# Mutating a nanobody against phosphoheptose isomerase

The target is a bacterial phosphoheptose isomerase, possibly just one domain of it: MNYQIIKNWEKKIIYVDIDETICNTPSCRNYERAVPNMSNIDKINKLSVNNEIVYWTARGTGSGINWEKVTIEQFENWGVKCQSLKFNKPVYDIFIDDKNVESKLFFNDN

The binder is a nanobody, which starts as: QVQLVESGGGSVQAGGSLRLSCAASGRTDSLKGMAWFRQAPGKERENVAVISLLSGSAYYAESVKGRFTISRDNAKNTVYLQMNSLKPEDTAVYYCAASRKIVGPRFDPEDFAYWGQGTQVTVSS

Predicted complex (target, then binder):
Amino acid sequence: MNYQIIKNWEKKIIYVDIDETICNTPSCRNYERAVPNMSNIDKINKLSVNNEIVYWTARGTGSGINWEKVTIEQFENWGVKCQSLKFNKPVYDIFIDDKNVESKLFFNDN
Amino acid sequence: QVQLVESGGGSVQAGGSLRLSCAASGRTDSLKGMAWFRQAPGKERENVAVISLLSGSAYYAESVKGRFTISRDNAKNTVYLQMNSLKPEDTAVYYCAASRKIVGPRFDPEDFAYWGQGTQVTVSS
Repeated sequence: MNYQIIKNWEKKIIYVDIDETICNTPSCRNYERAVPNMSNIDKINKLSVNNEIVYWTARGTGSGINWEKVTIEQFENWGVKCQSLKFNKPVYDIFIDDKNVESKLFFNDN
Repeated sequence: QVQLVESGGGSVQAGGSLRLSCAASGRTDSLKGMAWFRQAPGKERENVAVISLLSGSAYYAESVKGRFTISRDNAKNTVYLQMNSLKPEDTAVYYCAASRKIVGPRFDPEDFAYWGQGTQVTVSS
């Protein structure tokens, strides 16, 4: 089965994580030192032309630290075309869901 | 709906200054960036400057860096373009634009959903 999905998606609401998805963040949860993955950012930016992209992050959910300013400045500098940025994503280890795409597989195939 | 109205255009001698204003009205509370673009006759539209309404950070095209300054009022409903040391090459129609998307140094016209009618700036030798 061919999962080349980026060319066929239109009028979808697509939730996208930040850390380890469009950037790599040091293991100490130092979000200020996140390094952008420009290839992944460009792919999501292309999707944003015909779809609604919602970035949703667990940054600060466990600690209570507000990472909004850092995240906005990173998105500005990285060129992320973001209309919706949401915080307070739950912390979890495994997400079993029928509307889920593993990010590594998605970005390797698209 | 967002409406943008430019003002402050006109004619000036080379070396002079002008200040453009762009007033936003309507549903402005979700705007995240505002920008200036320009187009001279027979030329393609080019980026001039953009300001983030979230961070207040400003970004400029190389051709105007150090001469032009984009700023905003405290209510975030009006942006300004202060143009100093004007050159004949700055002659163009200047357009204000607004976006509901986060803006940065790599800003493109396609990211802006709302556009003003334009104001003429003419710089004579």

Numbering runs sequentially along each chain, not by an antibody scheme. The site combines helical target residues, including M38, S48, V49, I72, E73 and F75 through W78, with the G79–Q83 loop and strand residues S84 and L85.

At the outset, the binder's S52, S55 and Y59 (CDR2) hydrogen-bond to target E76. In CDR3, I102 pairs backbones with target C82, while D108, E110 and D111 form salt bridges with target K81.

All structures and effects on binding here come from a model's predictions, not from measurements. Each variant is built on, and compared with, the best design so far: the incumbent.

## I102→F

What does an aromatic ring do at this CDR3 position? It is predicted to weaken binding. Isoleucine packs against target F75, E76 and C82; phenylalanine trades E76 for I72 and L85 and keeps the backbone bond. The rigid ring may fit awkwardly, though the contacts show no clear cause.

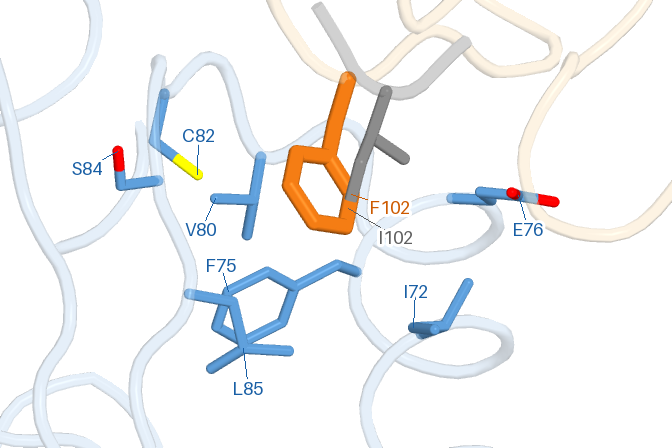
I102→F near target I72, F75, C82 and L85, with the old side chain gray, the new one orange and the target's residues blue. In every panel, a dashed line is a polar contact in that particular model; the text goes by what most predictions agree on, which may be fewer bonds.

## Y59→S/K101→G/P105→L

How do one CDR2 mutation and two in CDR3 combine? They are predicted to diminish binding sharply, leaving no reliable pose. Serine may be too short for Y59's hydrogen bond to target E76, and glycine lacks the side chain K101 lays against target C82. Replacing proline could also loosen the loop.

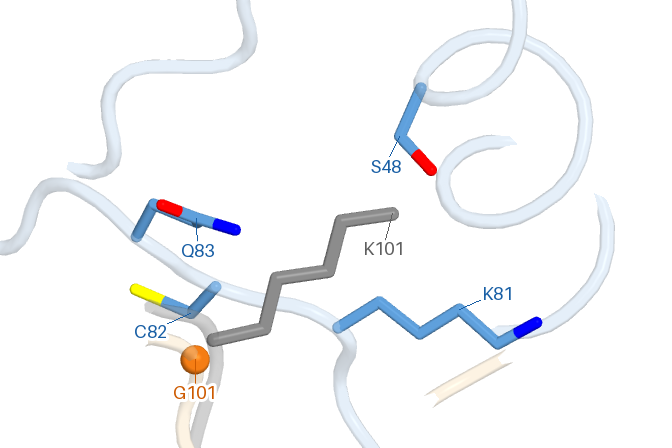
K101→G near target S48, K81, C82 and Q83.

## S57→R/Y59→F/R100→K

What comes of two CDR2 mutations plus a conservative CDR3 swap? This variant is predicted to strengthen binding and becomes the incumbent. Where serine only grazes target E76, R57 forms a salt bridge with it and hydrogen-bonds to target N77 and the E73 backbone. F59 gives up tyrosine's bond to E76, and K100 still rests on target Q83. A positive charge suits this acidic helix, but no mutation is tested alone here.

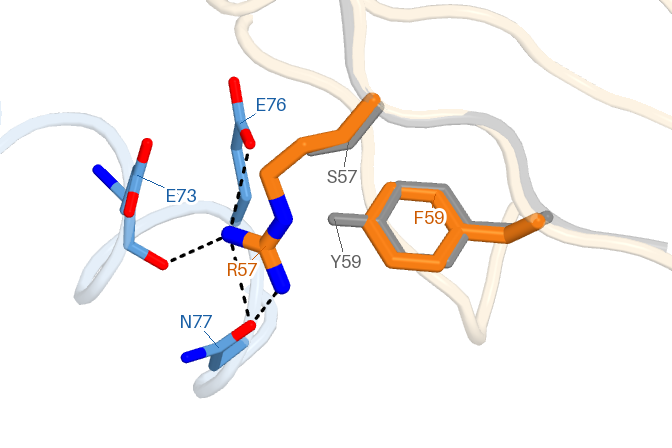
S57→R/Y59→F near target E73, E76 and N77.

## R57→K/D108→Y/D111→S

What if lysine takes position 57 and two CDR3 aspartates become neutral? Binding is predicted to weaken greatly, and the model cannot place the nanobody with confidence. Lysine preserves the charge facing target E76, whereas tyrosine and serine cannot form salt bridges with target K81, making them the likelier culprits.

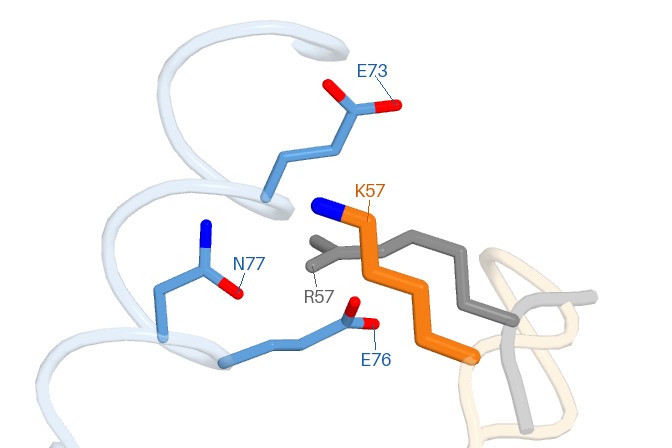
R57→K near target E73, E76 and N77.

## G104→A/R106→K/D111→G

How does CDR3 respond to these three mutations? They are predicted to diminish binding severely, with no dependable pose. In the incumbent, G104 only brushes target E76 and R106 has no stable partner. Losing D111's salt bridge to target K81 is one plausible cause; an altered loop shape is another.

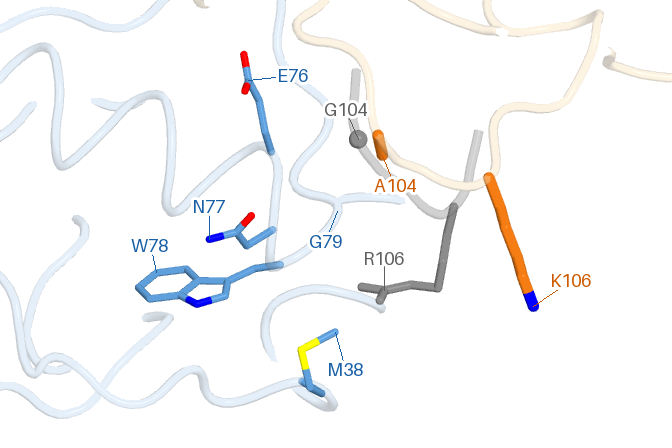
G104→A/R106→K near target M38, E76, N77, W78 and G79.

## G33→A

Does one methyl group in CDR1 matter? It is predicted to weaken binding greatly. Neither residue holds a contact with the target, yet the binder's K100 and K101 lose their packing on target Q83 and K81. The effect seems indirect, and its size is unexplained.

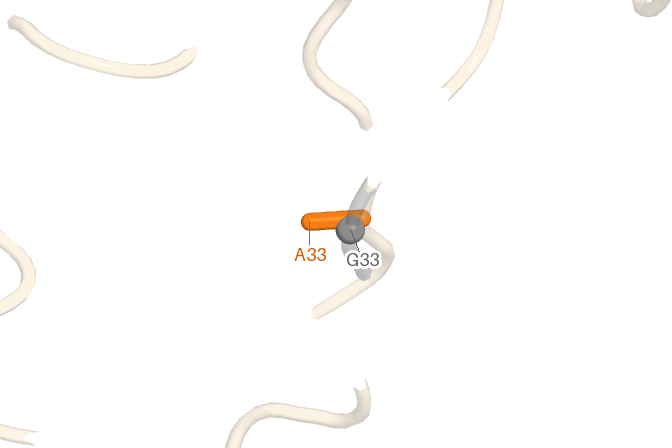
G33→A, with no target residue close enough to be drawn.

## K100→R/R106→D/F107→Y

What does a CDR3 variant that includes a charge reversal do? Predicted binding is about unchanged, so the incumbent stays. Either basic residue at 100 packs on target Q83, and positions 106 and 107 have no lasting target contact before or after, which may explain the tolerance.

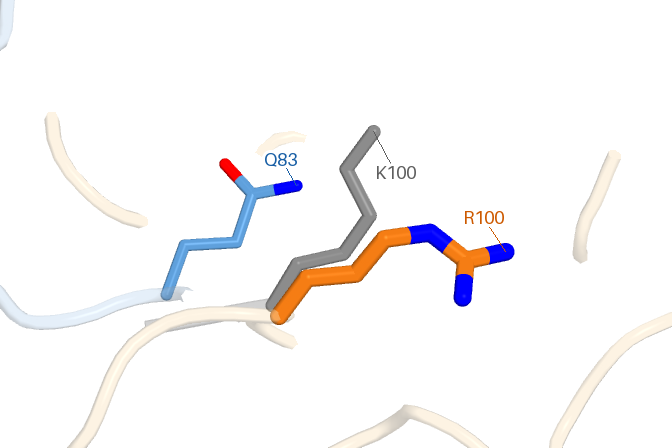
K100→R near target Q83.

## P105→R

What happens when this CDR3 proline becomes arginine? Binding is predicted to hold level, and the mutation is set aside. Proline only skims target E76 and N77; arginine, which has a backbone NH to offer, hydrogen-bonds to both backbones. Lost packing by the binder's K100, K101 and I102 may offset that gain.

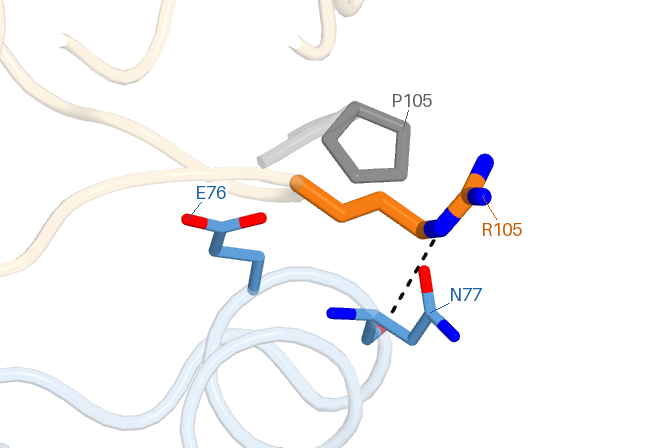
P105→R near target E76 and N77.

## R57→F/I102→Y/V103→N/R106→G

How do four mutations across CDR2 and CDR3 fare? They are predicted to weaken binding drastically, and no convincing pose emerges. F57 cannot reproduce arginine's polar bonds to target E73, E76 and N77, while Y102 brings a ring where phenylalanine already fared poorly. V103 and R106 have little contact to lose, but could shape the loop.

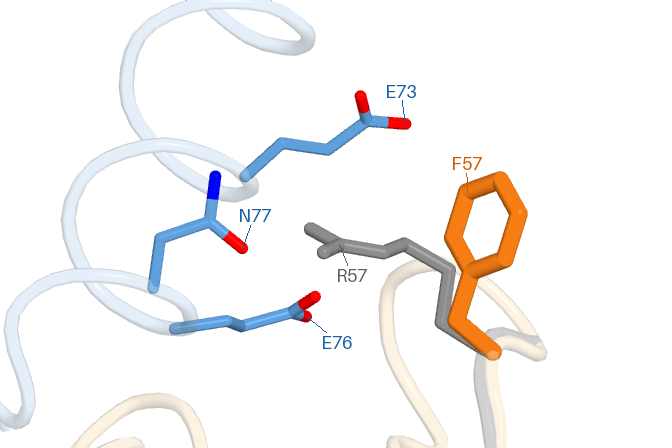
R57→F near target E73, E76 and N77, with the variant laid onto the earlier design's pose.

## G33→A/I102→M/P105→R/R106→F

What happens when two earlier mutations join two new ones in CDR3? The set is predicted to boost binding, and all four enter the incumbent. M102 packs on target I72, F75, C82 and L85, much as phenylalanine did, but its flexibility may allow an easier fit. F106 finds a largely nonpolar patch at target M38, W78 and G79, and its backbone bonds to K81. R105 again bonds to the helix backbone, and the binder's K101 gains a hydrogen bond to target S48.

Alone, G33→A was costly and P105→R neutral, so the new hydrophobic residues may drive the gain, though neither is isolated.

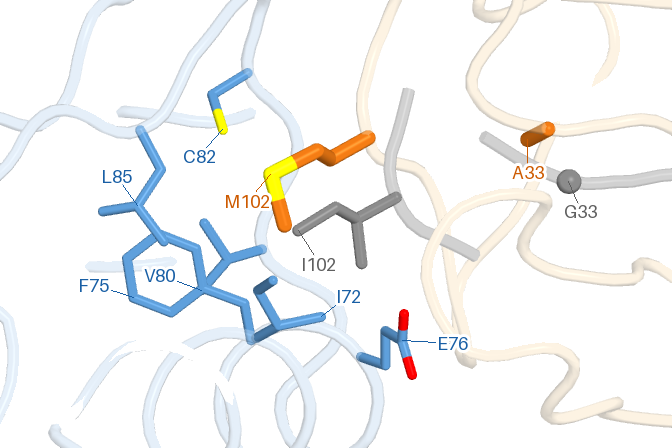
I102→M and G33→A, with target I72, F75, E76, C82 and L85.

## D111→L

What does a similarly sized but nonpolar residue do here in CDR3? A large drop in binding is predicted. Leucine still packs against target K81, but the salt bridge disappears, as do the hydrogen bonds from the binder's F106 to K81 and K101 to target S48. This single mutation suggests that the charge matters, and may help explain the earlier variants lacking D111.

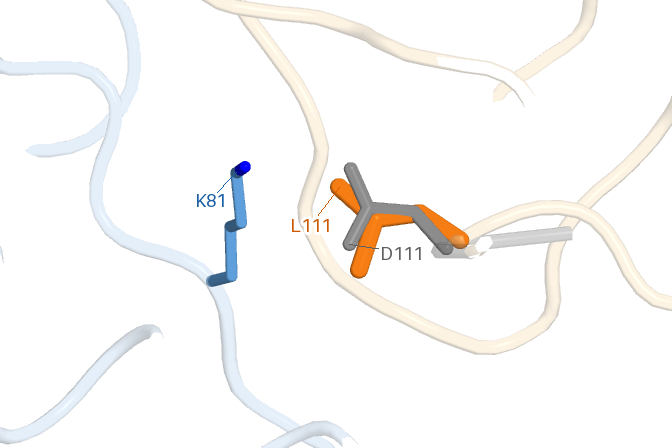
D111→L near target K81.

## S52→L/S55→Y/K101→G/F106→L

What follows from enlarging two CDR2 serines and shrinking two CDR3 residues? The variant is predicted to diminish binding heavily, and its placement is uncertain. Both serines hydrogen-bond to target E76, where bulkier residues may not fit. Glycine also removes K101's side chain from target S48, and leucine offers target M38 less surface than F106. Any of these could contribute.

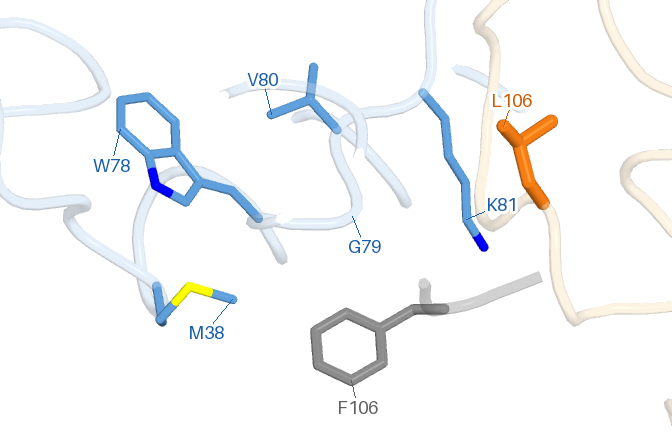
F106→L near target M38, W78 and G79, with the variant laid onto the earlier design's pose.

## V103→M

What does a longer side chain do at this CDR3 position? It is predicted to strengthen binding, giving a new incumbent. Valine grazes target V80, and methionine only lightly touches E76, V80 and K81. The binder's M102 even loses its packing on target I72 and F75, so the contacts don't explain the gain.

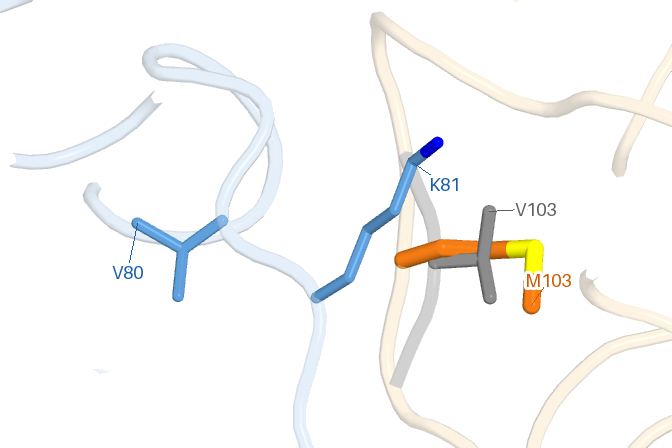
V103→M near target V80 and K81.

## S52→N/L54→D/F106→N/D111→K

How does the interface take four polar or charged replacements? They are predicted to weaken binding severely, with no trustworthy pose. In CDR2, N52 alters a hydrogen-bond partner of target E76, and D54 sets a negative charge near that glutamate. In CDR3, N106 removes the ring from target M38, and K111 faces target K81 with a like charge. Repulsion is plausible, but the causes cannot be separated.

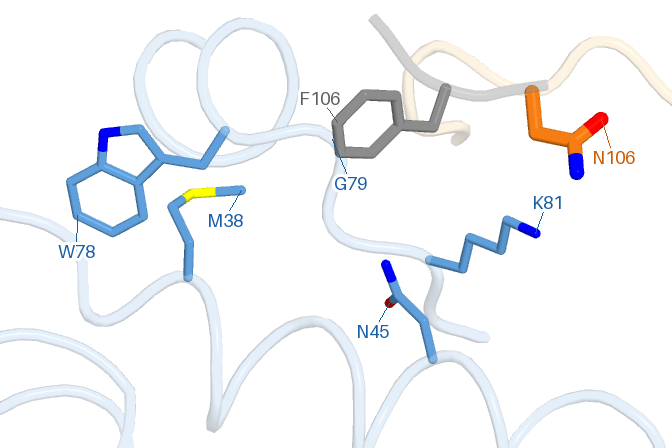
F106→N near target M38, W78, G79 and K81.

## F59→Y/K101→L/M103→V

What about two reversions plus a leucine in CDR3? Together they are predicted to diminish binding greatly. Y59 regains its hydrogen bond to target E76, while the binder's R57 shifts its salt bridge from E76 to E73. L101 still packs on target C82 and Q83 but loses lysine's bonds to S48. That loss may add to the cost of undoing V103→M.

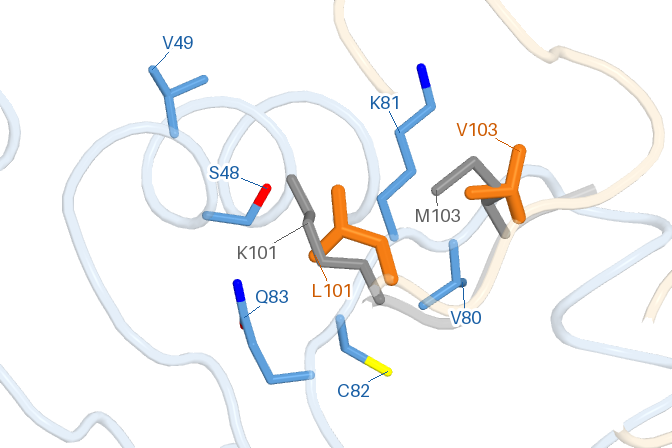
K101→L/M103→V near target S48, V80, K81, C82 and Q83.

## R57→K

What does this CDR2 swap do by itself? Little change in binding is predicted, and the incumbent keeps arginine. Lysine retains the hydrogen bond to target N77 but drops the E73 contacts and the E76 salt bridge, while the binder's L54 and F59 gain packing. That bridge therefore looks dispensable here, which points to the aspartates in R57→K/D108→Y/D111→S.

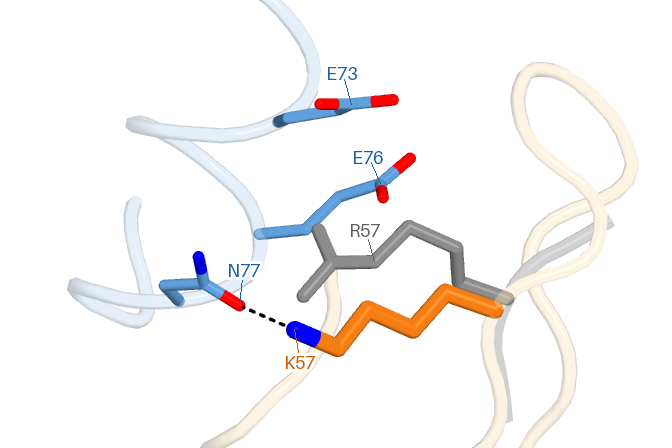
R57→K near target E73, E76 and N77.

## F59→N

What does a smaller, polar residue do at this CDR2 position? It is predicted to weaken binding, so F59 stays. The ring packs against target E76, whereas asparagine makes no lasting contact. The binder's R57 also loses its bonds to target E73 and E76, but lysine managed without those, so the missing ring is the likelier cause.

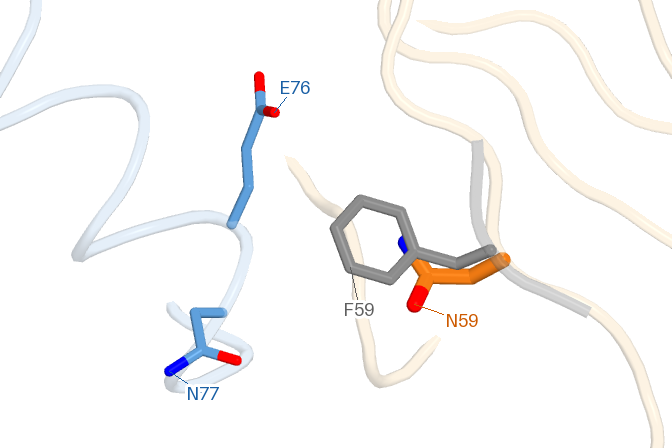
F59→N near target E76 and N77.

## What this target wants from a binder

The best design carries G33→A/S57→R/Y59→F/R100→K/I102→M/V103→M/P105→R/R106→F. It has a confidently modelled interface and is predicted to bind far more strongly than the start.

Its sequence is: QVQLVESGGGSVQAGGSLRLSCAASGRTDSLKAMAWFRQAPGKERENVAVISLLSGRAFYAESVKGRFTISRDNAKNTVYLQMNSLKPEDTAVYYCAASKKMMGRFFDPEDFAYWGQGTQVTVSS

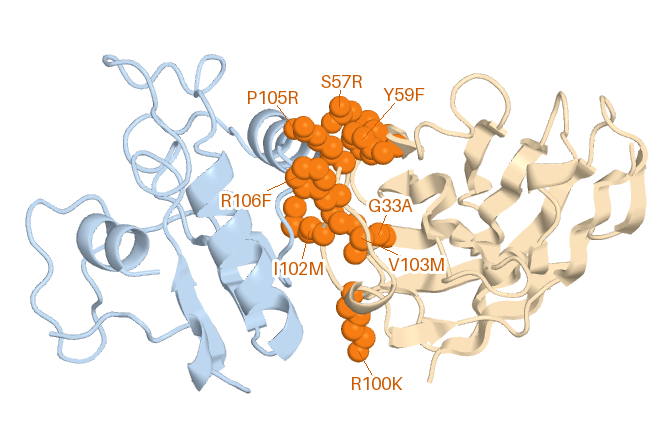
The final complex, with the target pale blue, the binder pale orange and side chains that differ from the start as orange spheres.

Around target E76 and N77, the predictions favor small hydrogen-bonding residues at binder positions 52 and 55 (changed only in combination), arginine or lysine at 57, and phenylalanine at 59. At target K81 they favor acidic partners: D108 and, most clearly, D111.

Elsewhere in CDR3, the favored design has K101 bonding to target S48, a flexible hydrophobic residue at 102 pairing backbones with C82, and F106 against M38 and G79. Methionine is preferred to valine at 103, for unclear reasons.

The predictions argue against removing the negative charge at 111, placing a ring at 102, shrinking 59, or stripping K101 of its polar tip. They also caution against G33→A on its own, even though the best design carries it.